Supplementary Note: Mutational variants of a nanobody against a DUF493 domain-containing protein

The binder covers a strand-rich face of the target together with a neighboring loop. The target is a DUF493 domain-containing protein from a Pseudomonadota bacterium, and the binder is a nanobody of 121 residues. All structures were modelled, and each change in binding was likewise a prediction, not a measurement. Residues are numbered sequentially along each chain as shown, not by an antibody numbering scheme.

Target sequence: MQPPRIEFPADYPVKVVARTRATLRLEVDAVFERHFGPLPADGVSERLSAQGQYTSLTYVPRVEREEQLRALHAELVAMEGVMLVL

Starting nanobody sequence: QVQLVESGGGLVQAGGSLRLSCTASGYTFGLLVMAWYRQAPGKERELVAAIYSNGRTNYADSVKGRFTISRDNTKNTVSLQMDSLKPEDTAVYYCNAVRYDPRAGRFEDFWGQGTQVTVSS

The predicted pose of the binder on its target:
């Protein structure tokens, strides 16, 4: 599947998949807030694997420039326990 | 639509070794992790070891230094080398795989049928 070309600004969905831990949401929220400022609390969705070992978080930040996504991605993939950033 | 088939279980004396194998077939794209769980009679199923798509591993404290999980992506096989076995390692060992579907934002879990490991004293 070919990704669409993205023109900015855009509301761009970002998914973070990580090992479950009690502080995960707070830590990932802080990363997004550093890059994009406050986000709506109800604009983040969370899903767990059947055994609760893995968590998926989905954010939809307003992205003004492509380099914001690159910087965000670099920080997220460096976090302990993060397995996938899409 | 992922089938997991375990092999390698059996009876072994304490201090011995066994190697478990689990082969995944079907649609294996997007597998995030493959893992071994075990369940002894009257106990809850517990994680033994996991290997993630990036190659990192995780072990239960009770098996660290004795068990080694490895993956052969060319054969869609995960293995658990079990050394220095103890009677308390006696359990049914289950292979587990988890897929993440980014379109649906959901996980899918798959389980094998289990293989018995019995460690005699």
């Amino acid at each position: 599947m070919q990704p669409p070309r993205i023109e900015f600004p855009a509301d761009y969905p970002v998914k973070v998949v990580a090992r479950t831990r009690a502080t995960l949401r707070l830590e990932v929220d802080a990363v997004f807030e550093r890059h994009f400022g406050p986000l709506p609390a109800d604009g983040v969705s969370e899903r767990l694997s059947a055994q609760g070992q893995y968590t998926s978080l989905t954010y939809v930040p307003r992205v003004e420039r492509e380099e914001q996504l690159r910087a965000l991605h670099a920080e997220l993939v460096a976090m302990e326990g993060v397995m996938l950033v899409l | 639509q992922v089938q997991l088939v375990e092999s390698g279980g059996g009876l072994v004396q304490a201090g011995g070794s066994l190697r478990l194998s689990c082969t995944a077939s079907g649609y294996t794209f997007g597998l995030l992790v493959m893992a071994w769980y075990r369940q002894a009679p009257g106990k809850e199923r517990e994680l033994v070891a996991a290997i993630y798509s990036n190659g990192r591993t995780n072990y239960a404290d009770s098996v660290k230094g004795r068990f080694t999980i490895s993956r052969d992506n060319t054969k869609n096989t995960v293995s658990l080398q079990m050394d220095s076995l103890k009677p308390e390692d006696t359990a049914v060992y289950y292979c587990n795989a988890v897929r993440y579907d980014p379109r649906a934002g959901r996980f899918e879990d798959f389980w094998g049928q289990g293989t018995q490991v019995t460690v005699s004293s």

On the target, the strands contributed K15, V17, R19, R47, L48, Y54, T55, S56, T58, M83, L84 and L86, and the loops contributed S49, A50, Q51 and Q53. This surface is mixed: greasy side chains lie among polar ones, and K15, R19 and R47 bring positive charge.

In the starting model, the binder's CDR3 supplied much of the contact. F107 lay against V17, L48, S49, Y54, T55 and S56 of the target; Y100 rested on K15, V17 and S56 and hydrogen-bonded to S56; P102 met L86; and V98 met Y54. The side chain of D109 hydrogen-bonded to the backbone of A50, while R106 sat close to R47, a residue of the same charge. From CDR1, L32 touched V17 and M83, and V33 touched Y54. From CDR2, Y52 reached R19, Y54 and M83. The framework residue W111 touched Q51. Each variant below was built on the current lead, which at the outset was this starting design.

1. The first variant combined three CDR3 mutations, P102Y, R106Y and F107M. As a result of these changes, predicted affinity decreased, and the starting design remained the current lead. Before the change, P102 met L86, R106 lay near the like-charged R47, and F107 covered its broad patch around V17 and Y54. The variant's pose was too uncertain to assign new contacts. Replacing the aromatic ring of F107 with a flexible methionine may have contributed, but the three mutations cannot be separated here.

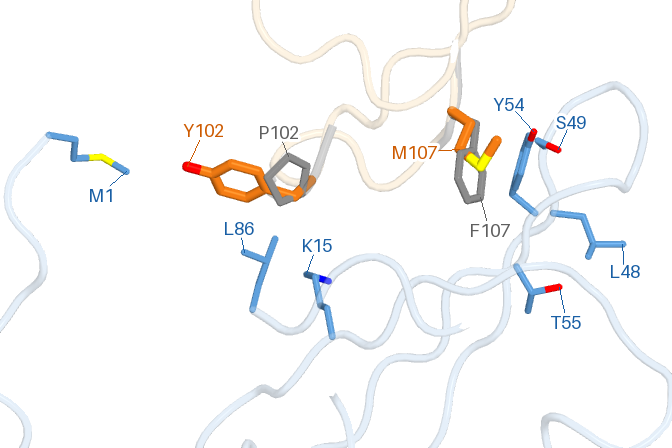
Close-up of P102Y and F107M, with the old side chains in gray, the new ones in orange and target residues M1, K15, L48, S49, Y54, T55 and L86 in blue; the variant is laid onto the earlier design's pose. Here and below, any dashes link polar atoms that lie close in one sampled model; the text counts only contacts that most of the models share.

2. The second variant carried Y100G, G105N and F107S, all in CDR3. Following these mutations, the binder was expected to bind the target less tightly, and the lead was unchanged. In the lead, Y100 contacted K15, V17 and S56, F107 lay across V17 and Y54, and G105 only grazed K15, R47 and S56. No reliable pose emerged for the variant. Two large aromatic side chains had given way to very small ones, so lost contact area is a likely contributor, although the effect of each mutation remains unknown.

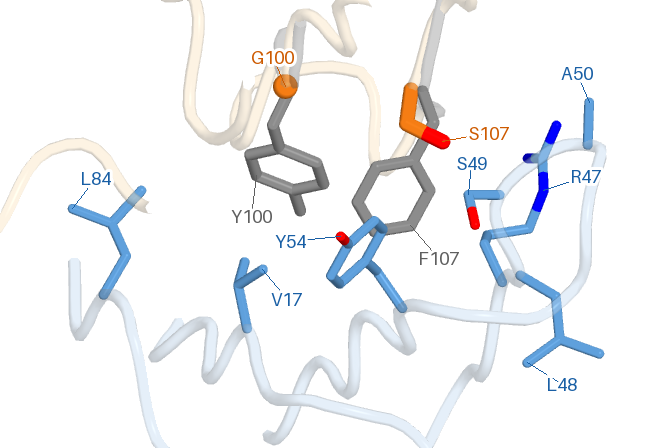
Close-up of Y100G and F107S, with target residues V17, R47, L48, S49, A50, Y54 and L84; the variant is laid onto the earlier design's pose.

3. The third variant was the single CDR3 mutation G105Y. It seemed to diminish predicted affinity, and the lead stayed in place. G105 had made only slight contact with K15, R47 and S56 of the target. Where the tyrosine would settle could not be modelled with confidence. Glycine has no side chain, so the likeliest inference is that this position had little room for a bulky one.

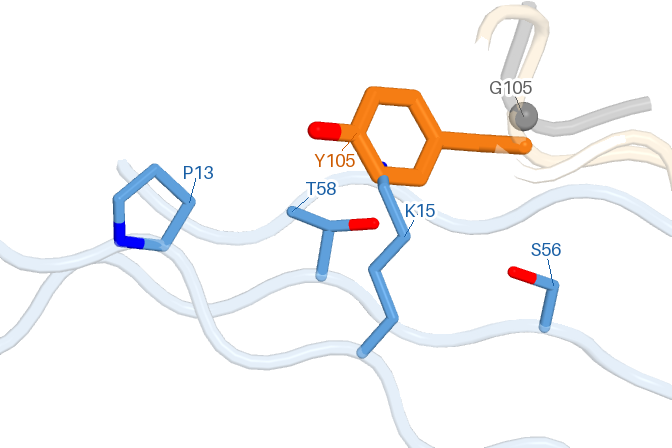
Close-up of G105Y, with target residues P13, K15, S56 and T58; the variant is laid onto the earlier design's pose.

4. The fourth variant was R106Y, again in CDR3. As a result of this mutation, predicted affinity held at about the same level, and the lead was kept. R106 had been near R47, positive beside positive. Y106 found no steady partner on the target, while L32 of the binder gained contact with L84. Removing the like charge may have helped a little, but the tyrosine put no lasting contact in its place.

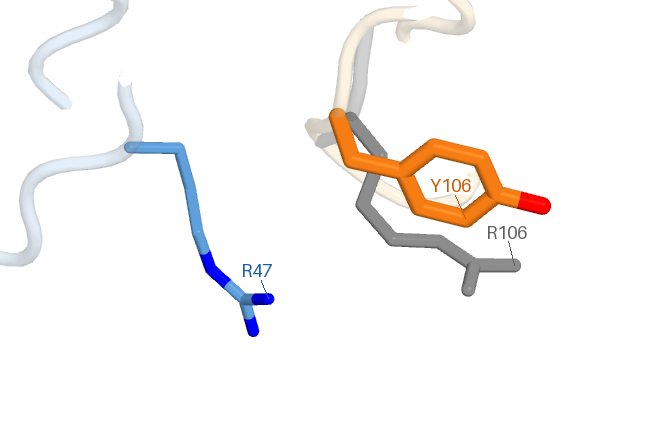
Close-up of R106Y, with target residue R47.

5. The fifth variant placed a different residue at the same position, R106D. Following this mutation, the binder was predicted to bind the target more tightly, and it became the current lead. Where R106 had faced a like charge, D106 now rested against R47. L32 lost its contact with V17 in the same model. The gain probably reflects opposite charges replacing matching ones, although no salt bridge was assigned.

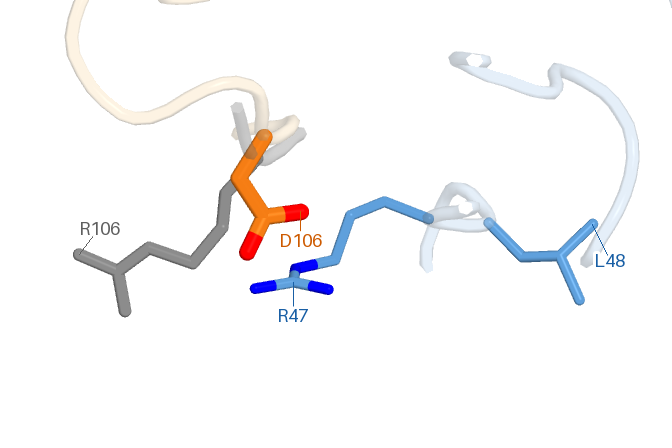
Close-up of R106D, with target residues R47 and L48.

6. The sixth variant was F107W, built on the lead with D106. This mutation seemed to diminish predicted affinity greatly, and the lead did not change. F107 had been in contact with V17, L48, S49, Y54, T55 and S56. The modelled tryptophan could not be placed confidently against them. Tryptophan is aromatic too, but larger, which suggests that the site was closely fitted to phenylalanine.

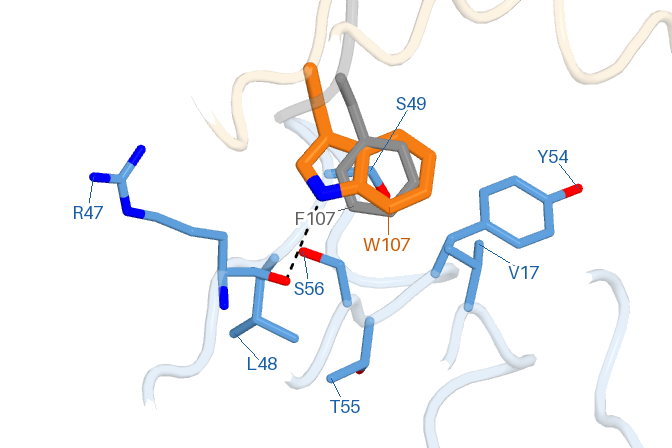
Close-up of F107W, with target residues V17, R47, L48, S49, Y54, T55 and S56.

7. The seventh variant was F107L, at the same CDR3 position. As a result, predicted affinity decreased by a large margin, and the lead was retained. Leucine is greasy, as phenylalanine is, yet no dependable pose showed it taking over the contacts with V17, L48 and Y54. It is smaller and lacks an aromatic ring, so hydrophobic character alone was apparently not enough here.

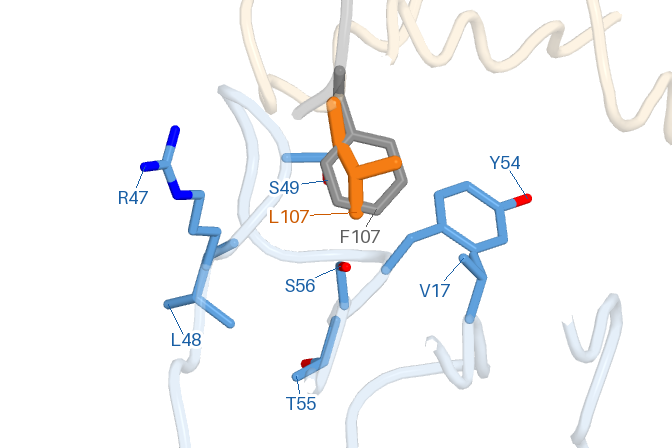
Close-up of F107L, with target residues V17, R47, L48, S49, Y54, T55 and S56.

8. The eighth variant joined V33E in CDR1, Y52G in CDR2 and D106N in CDR3. Following these mutations, the binder was expected to bind the target more tightly, and it became the current lead. V33 had only touched Y54; E33 kept that contact and added hydrogen bonds to Q53 and Y54. G52 gave up the tyrosine's contacts with R19 and M83 and merely brushed Y54. N106 touched R47 and L48 lightly. Elsewhere, L32 gained V17, Y54 and L84, whereas D109 lost A50 and W111 lost Q51. The new polar contacts of E33 may have outweighed these losses, but no single mutation can be credited.

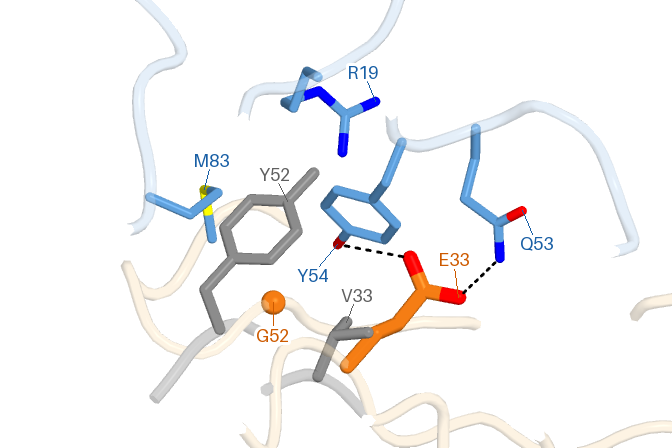
Close-up of V33E and Y52G, with target residues R19, Q53, Y54 and M83.

9. The ninth variant was F107I. This mutation seemed to diminish predicted affinity severely, and the lead was unchanged. In the current lead, F107 touched R47 as well as V17, L48, S49, Y54, T55 and S56. Isoleucine had no trustworthy placement against that patch. Like leucine, it is greasy but not aromatic, consistent with a need for the flat ring.

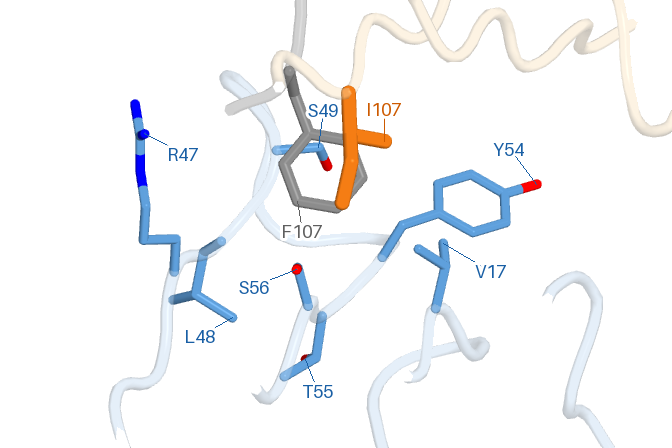
Close-up of F107I, with target residues V17, R47, L48, S49, Y54, T55 and S56.

10. The tenth variant combined P102R, G105L and F107W in CDR3. As a result of these changes, predicted affinity decreased sharply, and the lead stayed as it was. P102 had met L86, G105 had lain at the margin of K15 and R47, and F107 had filled its usual patch. New contacts could not be assigned with confidence. F107W alone had already been predicted to be very harmful on an earlier lead, so it may account for much of the loss; the shares of P102R and G105L are unknown.

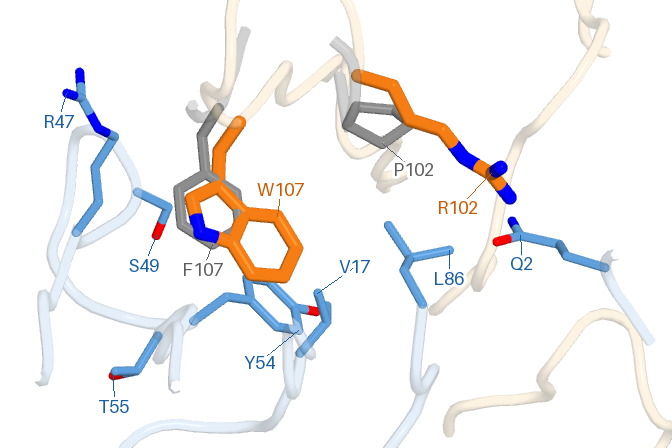
Close-up of P102R and F107W, with target residues Q2, V17, R47, S49, Y54, T55 and L86.

11. The eleventh variant changed all three loops, with E33S in CDR1, N54S in CDR2 and F107Q in CDR3. Following these mutations, the binder was predicted to bind the target far less tightly, and the lead was kept. E33 had hydrogen-bonded to Q53 and Y54, N54 had touched M83, and F107 had covered the patch around V17 and Y54. The model left the new side chains without a settled arrangement. Polar glutamine is a poor substitute for an aromatic ring on a partly greasy surface, but the other two changes may also have contributed.

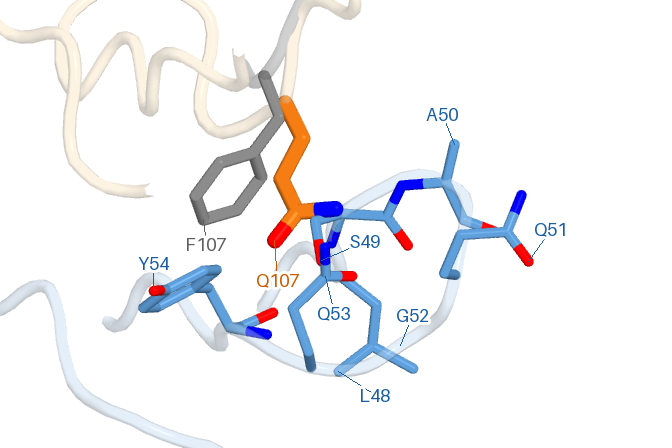
Close-up of F107Q, with target residues L48, S49, A50, Q51, G52, Q53 and Y54; the variant is laid onto the earlier design's pose.

12. The twelfth variant brought together Y100F, G105R and F107I in CDR3. These mutations together seemed to diminish predicted affinity strongly, and the lead remained. Y100 had contacted K15, V17, S56 and L86 and hydrogen-bonded to S56; phenylalanine lacks the hydroxyl needed for such a bond. G105R also introduced positive charge near K15 and R47. The pose was not firm enough to weigh these effects, and F107I alone had been predicted to cause a large loss.

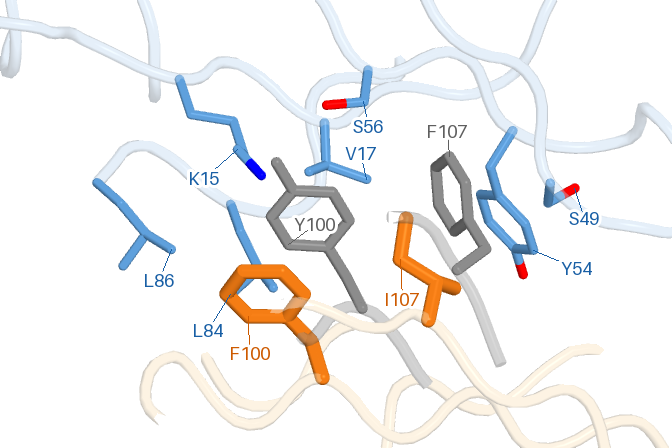
Close-up of Y100F and F107I, with target residues K15, V17, S49, Y54, S56, L84 and L86.

13. The thirteenth variant combined L32I in CDR1, N54G in CDR2 and F107Y in CDR3. As a result, predicted affinity decreased heavily, and the lead held its place. L32 had rested on V17, Y54, M83 and L84, N54 on M83, and F107 on its broad patch. None of the replacements had a confident position. F107Y differs from phenylalanine by a single hydroxyl, which may sit poorly in this setting, but the combination leaves that untested.

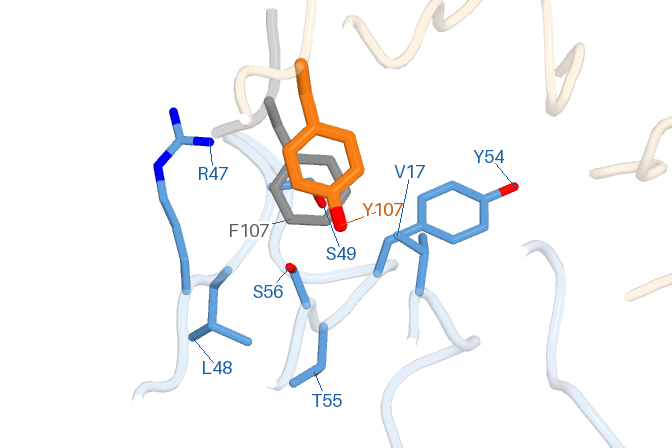
Close-up of F107Y, with target residues V17, R47, L48, S49, Y54, T55 and S56.

14. The fourteenth variant was R56N in CDR2. Following this mutation, the binder was expected to bind the target about as tightly as the current lead, which was retained. R56 had lain against R19 despite their matching charges; N56 made only slight contact with it. Relief from the like charge may have been offset by the loss of that contact.

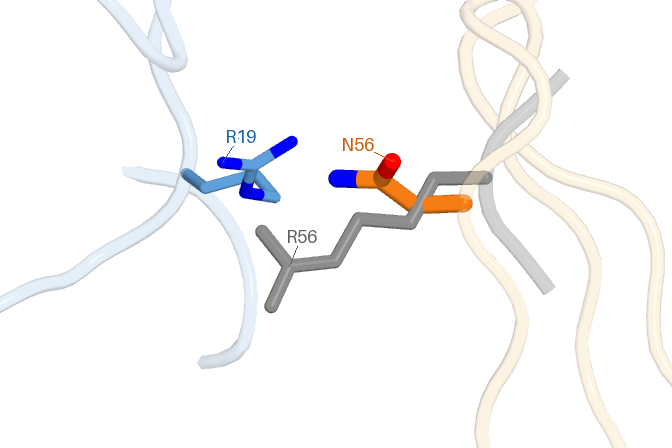
Close-up of R56N, with target residue R19.

15. The fifteenth variant was G52E, also in CDR2. This mutation seemed to enhance predicted affinity, and the variant became the current lead. G52 had scarcely met Y54. In its place, E52 formed a salt bridge with R19, hydrogen-bonded to Y54 and rested on M83, while the neighboring N54 lost its contact with M83. The opposite charges of E52 and R19 offer a straightforward explanation for the gain.

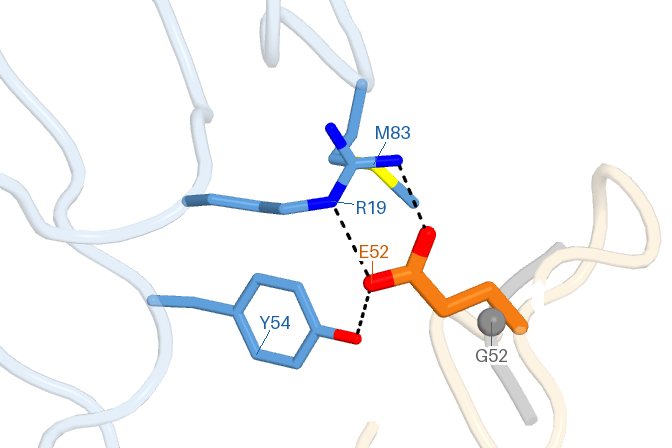
Close-up of G52E, with target residues R19, Y54 and M83.

16. The sixteenth variant was L32F in CDR1. As a result of this mutation, predicted affinity decreased by a large margin, and the lead was unchanged. L32 had touched V17, Y54 and L84. F32 kept Y54 and gained M83 but lost V17 and L84, and F107 lost its contact with R47. The larger ring may have fitted less well among these side chains, though the modest shift in contacts does not fully explain so large a drop.

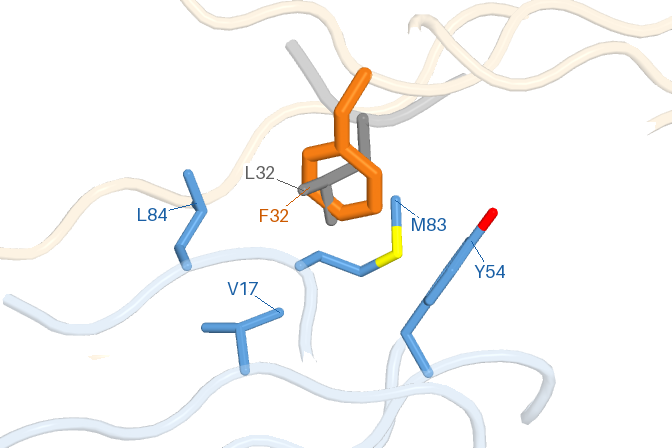
Close-up of L32F, with target residues V17, Y54, M83 and L84.

The best design overall was therefore the variant with G52E. Relative to the starting nanobody it carried V33E, Y52E and R106N, and it was predicted to bind far more tightly, with a confidently modelled interface.

Final nanobody sequence: QVQLVESGGGLVQAGGSLRLSCTASGYTFGLLEMAWYRQAPGKERELVAAIESNGRTNYADSVKGRFTISRDNTKNTVSLQMDSLKPEDTAVYYCNAVRYDPRAGNFEDFWGQGTQVTVSS

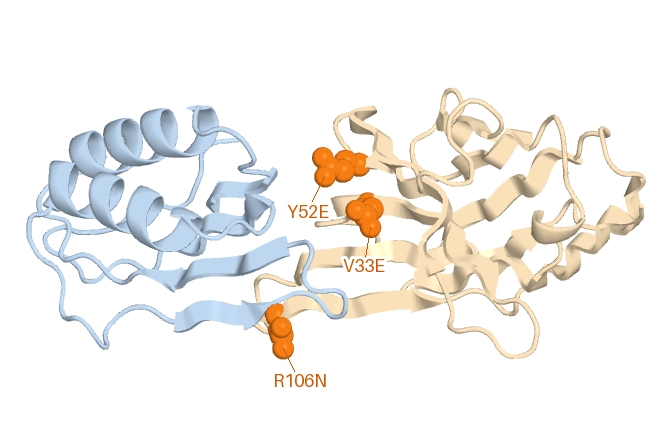
The whole final complex, with the target in pale blue, the binder in pale orange and the side chains that differ from the start shown as orange spheres.

Taken together, the predictions favored a binder that places one well-fitted aromatic side chain at the center of this surface and acidic or polar groups around it. Position 107 carried the broadest contact, and phenylalanine was preferred: tryptophan, leucine and isoleucine each caused large predicted losses on their own, while methionine, serine, glutamine and tyrosine were tried only in losing combinations. At position 32, leucine suited the greasy patch of V17, Y54 and L84 better than phenylalanine; isoleucine was tested only alongside other changes.

Around that core, the target's positive charges favored acidic partners. Glutamate at position 52 was supported by a single mutation and paired with R19. Near R47, aspartate at position 106 improved on arginine, whereas tyrosine made little difference; asparagine is present in the final design, but its own effect was never isolated. Glutamate at position 33 offered hydrogen bonds to Q53 and Y54, again with its separate contribution unproven. Arginine at position 56 appeared dispensable, since asparagine performed about equally.

Y100 and P102 rested on the strand residues, Y100 on K15, V17, S56, L84 and L86, and P102 on L86. Keeping them is reasonable, though their replacements were never tested alone. The predictions advise against a bulky side chain at position 105, where tyrosine alone was harmful, and against trading F107 for another residue merely because it is greasy or aromatic.